# Interface mutations in an antibody Fv designed against a PRC-barrel protein

The target was a PRC-barrel domain-containing protein from Oceanirhabdus, or possibly one domain of it. The modelled site combined a loop rich in lysine and arginine with a largely hydrophobic patch on the adjoining strands.

Target sequence: MYRKYDFMSMEIYNLKGKRLGTVNDICFNFSKNTVVGFTVESAIPFKKNGFIHKNDVIYFNDNMIAKDFGVIEGIPLKNILNMDVYNLDGHIVGIVSDVIIDKELRLVGLVLSGGLLKDIFQGRRIISVKRIILGEENIIYYGKERIMFRNLVHI

Starting Fv: VH: QVQLVQSGAEVKKPGASVKVSCKASGYTNGFVLYSWVRQAPGQGIEWMGWIAFQNGKANYAQKVQGRVTMTTDRSTSTAYMDLRSLRSDDTAVYYCARIVVHPSRDNSSDGLEMVWGQGTTVTVSS VL: DVVMTQSPLSLPVTLGQPASISCRSSQSLVDIFGDNDLNWFQQRPGQSPRRLIYKASNRVSGVPDRFSGSGSGTDFTLKISRVEAEDVGFYYCMQDHDEPYTFGGGTKVEIK

Predicted structure:
């Protein structure tokens, strides 16, 4: 399972080992709950921005190997971070702080923050993306089950 | 130096299939492609496609698409090329090449380390 | 598909004399980095191919300096400054700009 920081600033090379740039952001399709690609801070002179479609990603681990730049698609993670998440009763469940992505680049979950102290003592909540409605400024979570991450700090 | 050892020569009839293996003698790190080419008797070299060793992602030349399947076995460090519905014009020496991609921040050097197998003769005759 | 045209098809050469092989592509091989995606391969009799030149003009490590490549865009040349007996065999240009990757028809270098 991968988080946002596993991808941010990842170096991108082509099949000949030439540097294309670094990952700037992750873009999603929330209708299909998948990564669609990555925005790129381009290494190429006179080309400031790029986009790598997920189908052009050949392999990733510490670095990404990709074919070519394509056309920008999807909703950037920067647009989703810090959104308030409400339940059906109108109560705040938390604020989007991270994502959970699998090896097939499927969006599995959102990591929610409840605040610094709450995160330390109780951990962060994970909600399934199958149970959300994405709005322009906030998210509605209508599931009843949650997974709590306990922080490693023992109190 | 890593050595690539391919499977032995094969004689097939039209309509049959052939599976050629390509075994690496040593362990490798990093991103690895296996590329397959073929060379008909007295002819030039034709690219058939490549497969990424780590995840099995493959890309095939259109001329053989639909008839070729490339696979890998990570436990034995072996790549395979399976060609189906053989015709007499598939008679060739088939080569595998292992390509290690070496990322370069400044694009100042050869990004590829390439090693070739010895070749596998496939003869298709009635 | 990118068509690669080599000439000559056969090149008999006297030992110690220069050899020159031409390759032309049906479209430009210049990539977004400004590099030419053109390679030269050598295939000695009974052997697997061996890459000699990458990016049109750069020698692969371990290749003798008598081999040199030049050209840009669509027209490329491989030169052997002084042919040795071990240089007998076939030479191929290959583009890795667009899939499918394609080879030239080959040039047979042989000693007179």
């Amino acid at each position: 399972m991968y988080r946002k920081y596993d991808f941010m600033s990842m170096e991108i090379y082509n099949l000949k080992g030439k540097r294309l740039g670094t990952v700037n952001d992750i873009c999603f399709n929330f209708s299909k709950n998948t990564v669609v690609g990555f925005t790129v801070e381009s290494a190429i002179p006179f080309k400031k921005n790029g986009f790598i479609h997920k189908n052009d990603v050949i392999y990733f681990n510490d670095n990404m190997i990709a074919k070519d730049f394509g056309v920008i698609e999807g909703i950037p993670l920067k647009n989703i971070l810090n959104m308030d998440v409400y339940n059906l009763d109108g109560h705040i469940v938390g604020i989007v702080s991270d994502v959970i992505i699998d090896k097939e680049l499927r969006l599995v979950g959102l990591v929610l923050s409840g605040g610094l102290l709450k995160d330390i003592f109780q951990g962060r909540r994970i909600i399934s993306v199958k149970r959300i409605i994405l709005g322009e400024e906030n998210i509605i979570y209508y599931g009843k089950e949650r997974i709590m991450f306990r922080n490693l700090v023992h109190i | 130096q890593v050595q690539l050892v391919q499977s032995g020569a094969e004689v097939k009839k039209p309509g049959a299939s052939v599976k050629v293996s390509c075994k690496a003698s040593g362990y490798t790190n990093g991103f690895v492609l296996y590329s397959w080419v073929r060379q008909a008797p007295g002819q030039g070299i034709e690219w058939m496609g490549w497969i990424a060793f780590q995840n099995g992602k493959a890309n095939y030349a259109q001329k053989v698409q639909g008839r070729v399947t490339m696979t890998t076995d990570r436990s034995t460090s072996t790549a395979y090329m399976d060609l189906r519905s053989l015709r007499s014009d598939d008679t060739a020496v088939y080569y595998c090449a292992r390509i290690v991609v070496h990322p370069s921040r400044d694009n100042s050097s050869d990004g590829l380390e390439m090693v070739w197998g010895q070749g596998t003769t496939v003869t298709v005759s009635s | 598909d990118v068509v690669m045209t080599q000439s000559p098809l056969s090149l008999p050469v006297t030992l110690g004399q220069p050899a020159s092989i031409s390759c032309r592509s049906s479209q430009s091989l210049v990539d977004i980095f400004g590099d030419n995606d053109l390679n030269w391969f050598q295939q000695r009799p009974g052997q697997s191919p061996r890459r000699l030149i990458y990016k049109a003009s750069n020698r692969v490590s371990g290749v003798p300096d008598r081999f040199s490549g030049s050209g840009s865009g669509t027209d490329f040349t491989l030169k052997i400054s002084r042919v040795e007996a071990e240089d007998v065999g076939f030479y191929y240009c290959m583009q890795d700009h667009d899939e499918p990757y394609t080879f030239g028809g080959g040039t047979k270098v042989e000693i007179k």

All structures and binding effects were computed, not measured. Binder residues are labelled HC (heavy chain) or LC (light chain), and numbering is sequential along each chain.

In the starting model, LC aspartates paired with target Lys16 and Lys18, and LC Glu99 paired with target Lys67. HC Phe31 lay against target Leu15, Ile58, Tyr59 and Ile65, with CDR-H2 alongside, while CDR-H3 ran along the basic loop.

## Contacts around target Lys18 and Ile58

LC D31S/F33Y likely made a far poorer binder than the reference, at this stage the starting Fv. In CDR-L1, Asp31 had formed a salt bridge with target Lys18, and LC Phe33 had rested against target Lys18, Arg19, Leu20 and Ile44. The variant could not be placed reliably on the target. Either the lost charge or the added hydroxyl could have been responsible.

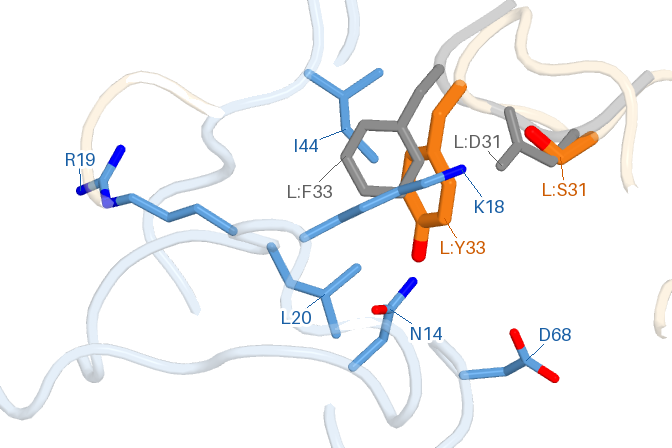
LC D31S/F33Y, laid onto the reference pose near target Lys18, Arg19, Leu20 and Ile44, with old side chains in gray, new ones in orange and target residues in blue. Each close-up shows one of several predicted models, with close polar atoms joined by dashes; some don't hold up in repeat predictions, and the text doesn't count them.

HC K57S/LC F33R was predicted to disfavor binding strongly. HC Lys57, in CDR-H2, had hydrogen-bonded to the backbone of target Asn55 and Val57 and touched Ile58. No dependable binding mode emerged. Serine was probably too short for those bonds, and arginine would have brought positive charge toward target Lys18 and Arg19, but the two effects were not separated.

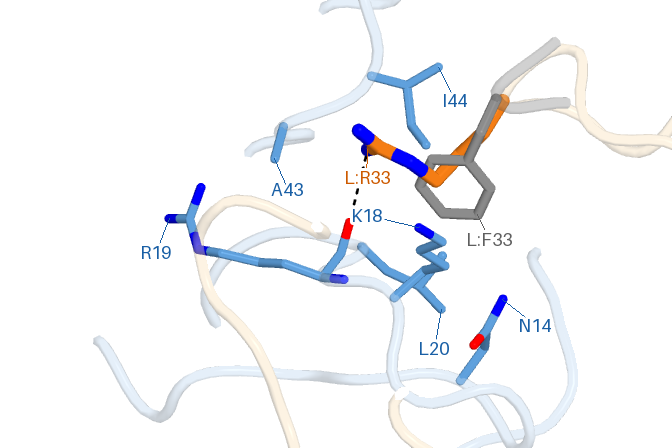
LC F33R beside target Lys18, Arg19, Leu20 and Ile44.

HC N55Q/LC D37T was expected to weaken the complex greatly. HC Asn55 had hydrogen-bonded to the backbone of target Ile58, and LC Asp37, in CDR-L1, had formed salt bridges with target Lys16 and Lys18. The new contacts could not be assigned with confidence. A longer amide may have missed the backbone, and threonine could not replace the charge.

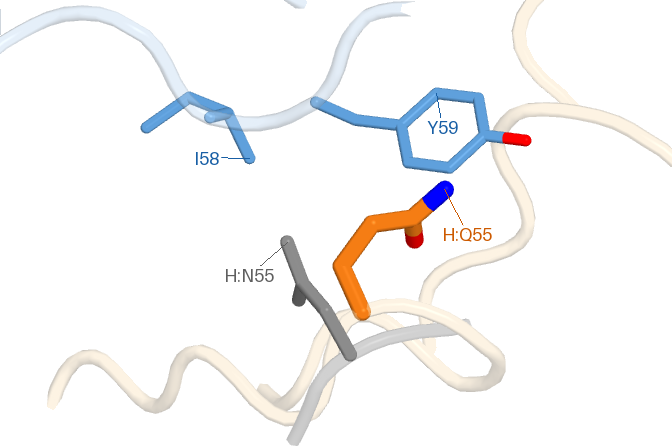
HC N55Q, laid onto the reference pose near target Ile58 and Tyr59.

HC N107G/LC F33P likely gave a much poorer binder than the reference. HC Asn107, in CDR-H3, had lain against target Lys18, which the LC Phe33 ring also contacted. The variant's position on the target was uncertain. Both mutations removed side-chain surface and could have altered loop shape, so neither could be blamed alone.

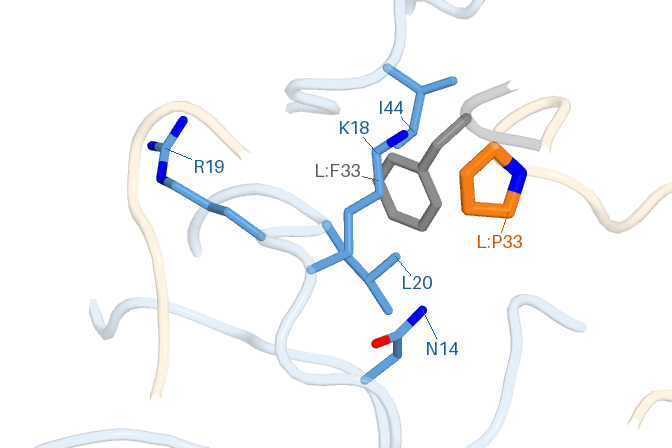
LC F33P with target Lys18, Arg19, Leu20 and Ile44.

## CDR-L3 and target Lys67

LC E99S, within CDR-L3, disfavored binding in the prediction. The glutamate had formed a salt bridge with target Lys67. The model did not settle on a pose for the variant, but a short, neutral serine could not have kept that ion pair.

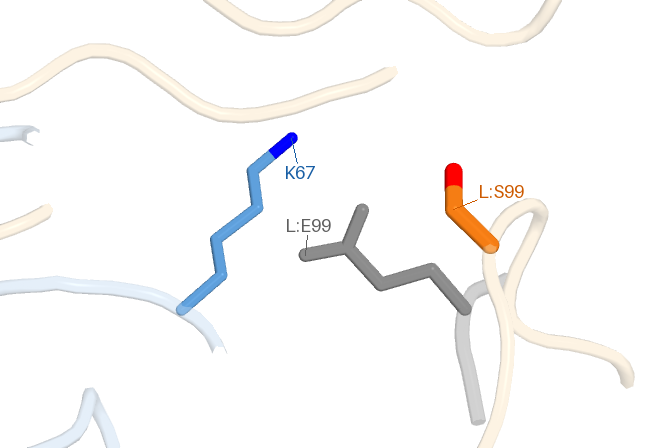
LC E99S near target Lys67.

LC E99Y was expected to weaken the complex severely. Again no trustworthy pose was obtained. Tyrosine removed the same charge, and its ring may also have been hard to accommodate. The starting Fv remained the reference.

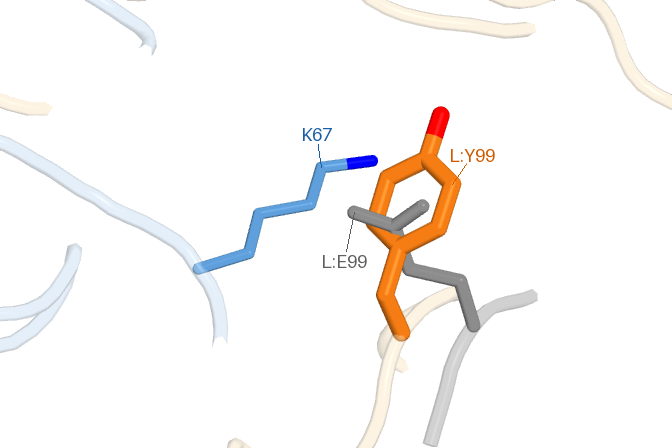
LC E99Y, laid onto the reference pose near target Lys67.

## Charged residues of CDR-H3 and the LC

HC R105A/G111N likely produced a better binder and became the reference. In CDR-H3, Arg105 had formed a salt bridge with target Glu11 but also sat close to the like charge of target Arg19; alanine only grazed Arg19. HC Gly111 had scarcely reached target Lys16, whereas asparagine settled against target Gly17. Relief of repulsion, added packing or both may have outweighed the lost salt bridge.

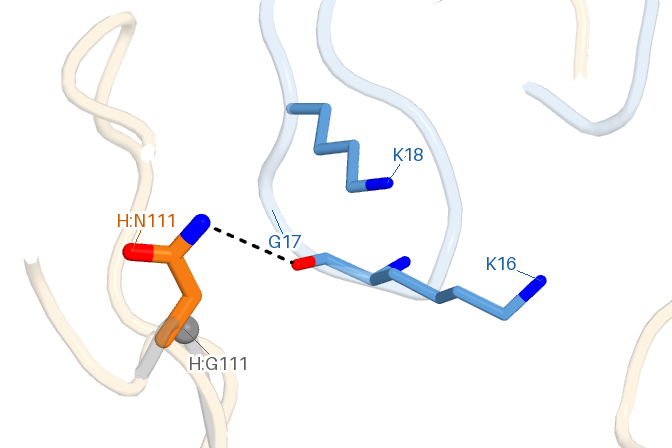
HC G111N beside target Lys16, Gly17 and Lys18.

LC E99Q was computed to disfavor binding. The salt bridge to target Lys67 gave way to a marginal contact with target Leu15. Because glutamine is nearly the same size and shape as glutamate, this pointed to the negative charge as the useful property.

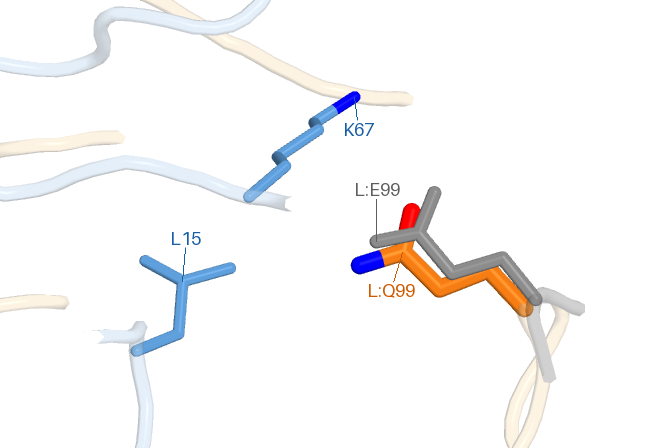
LC E99Q with target Leu15 and Lys67.

LC D31K was expected to weaken the complex greatly. The lysine formed a salt bridge with target Asp68 in place of the aspartate's bridge to Lys18, and LC Phe33 lost its contact with target Arg19. The new ion pair apparently did not compensate for placing positive charge beside the basic loop and disturbing nearby packing.

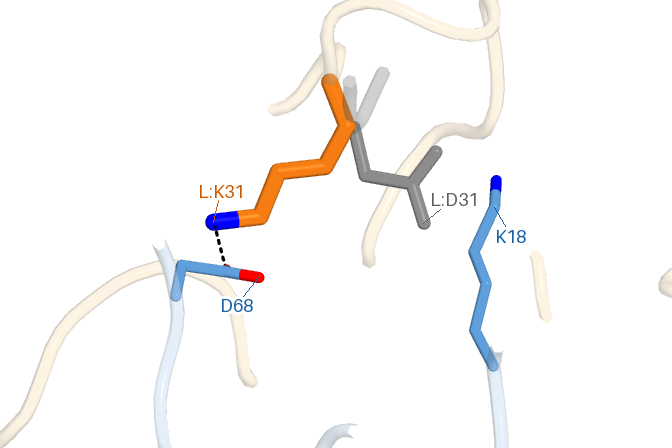
LC D31K with target Lys18 and Asp68.

## HC contacts with the hydrophobic patch and basic loop

HC W50Y, in CDR-H2, likely made a better binder than the reference and was carried forward. Tryptophan had contacted target Leu15 and Ile58, whereas tyrosine kept only Leu15. The contacts did not explain the gain, although the smaller ring may have fitted more easily.

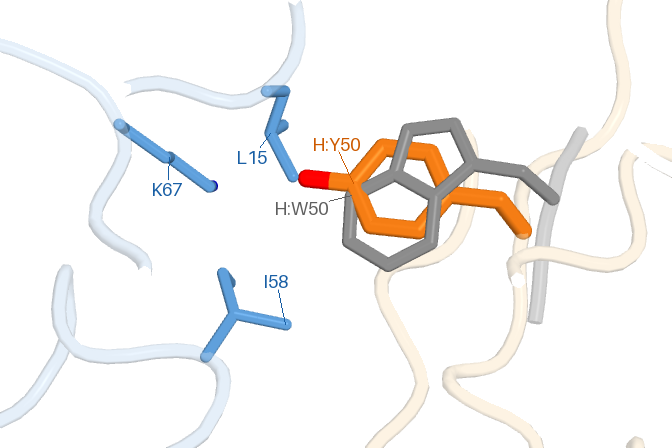
HC W50Y near target Leu15, Ile58 and Lys67.

HC P103L, within CDR-H3, favored binding in the model and was also retained. Proline had touched only target Tyr13, while leucine reached Asn63 and Ile65 as well. The longer, branched side chain probably buried more of the hydrophobic patch, next to the area covered by HC Phe31.

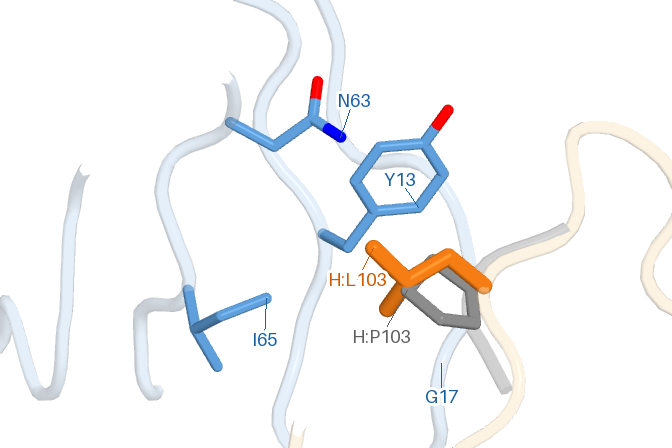
HC P103L with target Tyr13, Asn63 and Ile65.

The reversion HC N111G was expected to leave the complex essentially unchanged. In the reference, the asparagine hydrogen-bonded to the backbone of target Lys16 and lay against Gly17; glycine made only a faint contact with Lys16. Those interactions thus seemed to add little, suggesting that HC R105A had supplied most of the earlier paired gain. The reference kept HC Asn111.

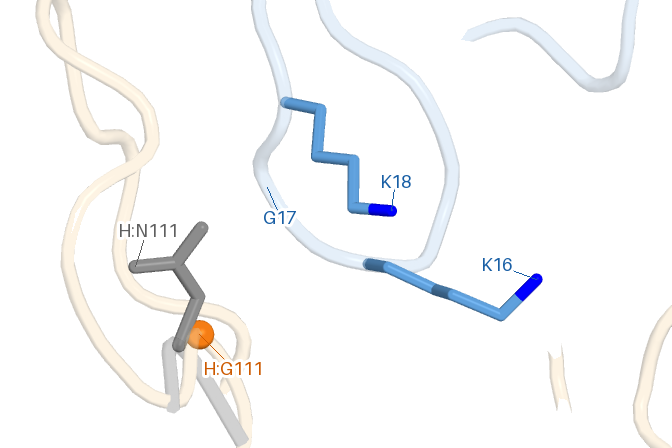
HC N111G beside target Lys16, Gly17 and Lys18.

HC N107Q was likely on par with the reference in binding and was not adopted. Glutamine only brushed target Lys18, against which asparagine had packed. Elsewhere, LC Asp31 lost its salt bridge to that lysine, and HC Lys57 gained a hydrogen bond to the backbone of target Val57. These changes may have been minor or may have offset one another.

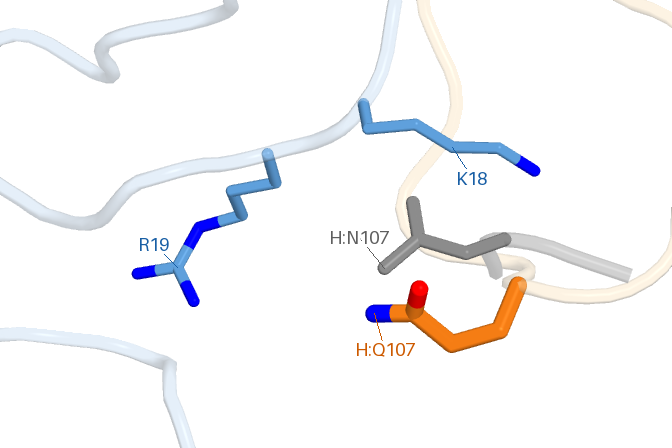
HC N107Q near target Lys18 and Arg19.

## Contacts at target Lys67, Tyr13 and Leu15

LC E99W was predicted to disfavor binding. Despite its size, tryptophan hardly contacted target Lys67. As with the other replacements of this glutamate, loss of the salt bridge was the simplest explanation.

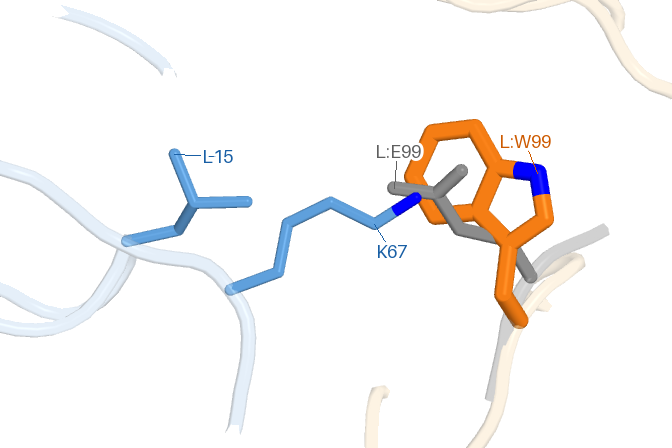
LC E99W with target Leu15 and Lys67.

HC L103N was expected to weaken the complex. Asparagine kept the contact with target Tyr13 but not those with Asn63 and Ile65, and the salt bridge between LC Asp31 and target Lys18 also disappeared. Since asparagine is polar and broadly similar to leucine in size, the result supported a role for nonpolar packing here.

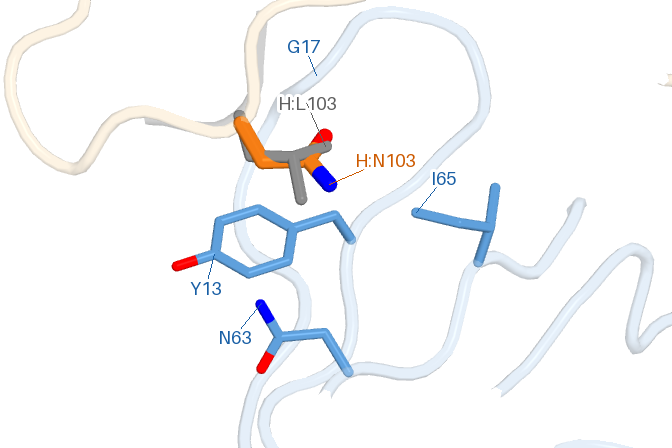
HC L103N with target Tyr13, Asn63 and Ile65.

HC Y50W/LC E99Y likely gave a poorer binder than the reference. Tryptophan regained contact with target Ile58, and HC Lys57 gained a hydrogen bond to the backbone of target Val57. LC Tyr99 lay against target Lys67 without the former salt bridge. Each residue had fared worse in an earlier single-position comparison, so both probably contributed.

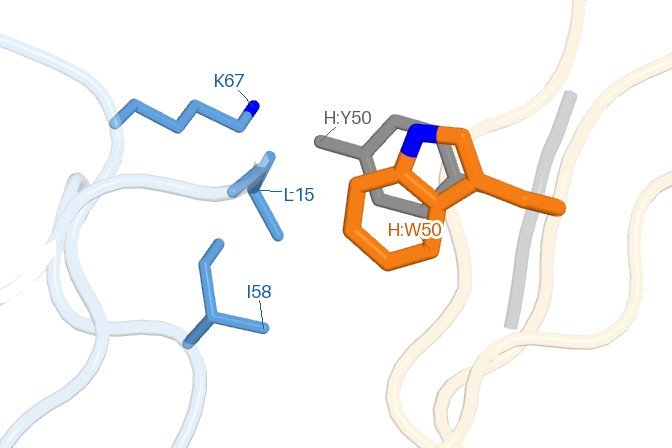
HC Y50W near target Leu15, Ile58 and Lys67.

HC Y50L strongly disfavored binding in the prediction. Tyrosine had rested on target Leu15, but leucine made no consistent contact with the target, and LC Asp31 lost its bridge to target Lys18. HC Lys57 and Asn107 gained hydrogen bonds to the backbone of target Val57 and Arg19, respectively, and LC Asp96 gained a salt bridge with target Lys16. These did not compensate, which suggested that HC position 50 needed the reach or flat surface of an aromatic ring.

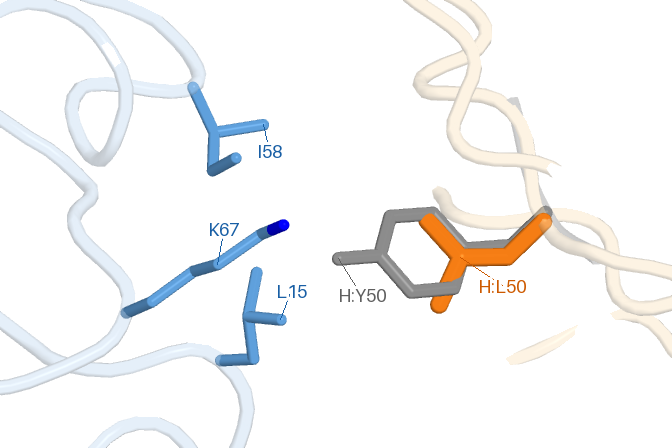
HC Y50L near target Leu15, Ile58 and Lys67.

## The interface as a whole

The best design carried HC W50Y/P103L/R105A/G111N with an unchanged LC. It was predicted to bind far better than the starting Fv, and its interface was modelled with moderate confidence.

Final Fv: VH: QVQLVQSGAEVKKPGASVKVSCKASGYTNGFVLYSWVRQAPGQGIEWMGYIAFQNGKANYAQKVQGRVTMTTDRSTSTAYMDLRSLRSDDTAVYYCARIVVHLSADNSSDNLEMVWGQGTTVTVSS VL: DVVMTQSPLSLPVTLGQPASISCRSSQSLVDIFGDNDLNWFQQRPGQSPRRLIYKASNRVSGVPDRFSGSGSGTDFTLKISRVEAEDVGFYYCMQDHDEPYTFGGGTKVEIK

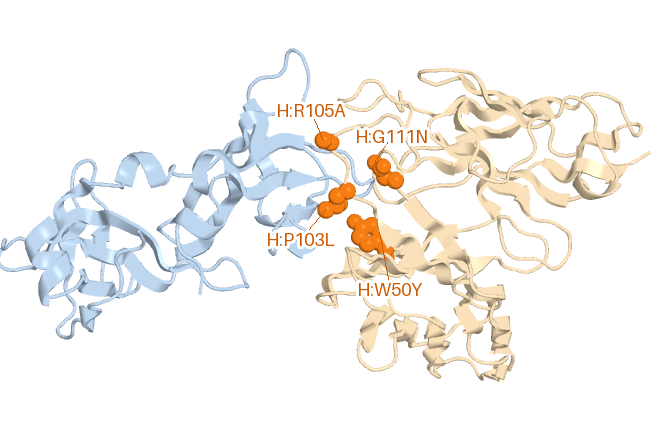
The final complex, with the target in pale blue, the binder in pale orange and the side chains of HC W50Y/P103L/R105A/G111N as orange spheres.

Opposite the target's lysines, the predictions favored an acidic LC. The clearest case was LC Glu99, which paired with target Lys67 and outperformed serine, glutamine, tyrosine and tryptophan. LC Asp31 and Asp35 faced target Lys18, and LC Asp37 faced Lys16, although the Asp31 bridge was lost in one variant without evident cost. LC Phe33 covered the basic loop and target Ile44. Every variant that replaced it fared far worse, but each also carried a second mutation.

Over the hydrophobic patch, the predictions favored an aromatic ring at HC position 50 against target Leu15, tyrosine more than tryptophan, and a nonpolar leucine at HC position 103 against target Tyr13, Asn63 and Ile65. HC Phe31 also covered this patch but was never varied. Along the basic loop, a small neutral residue appeared preferable to arginine at HC position 105, while HC positions 107 and 111 tolerated glutamine and glycine, respectively. The changes to avoid, on these predictions, were positive charge near target Lys18 and Arg19, loss of the carboxylate facing target Lys67, a polar residue such as asparagine at HC position 103, and removal of the ring at HC position 50.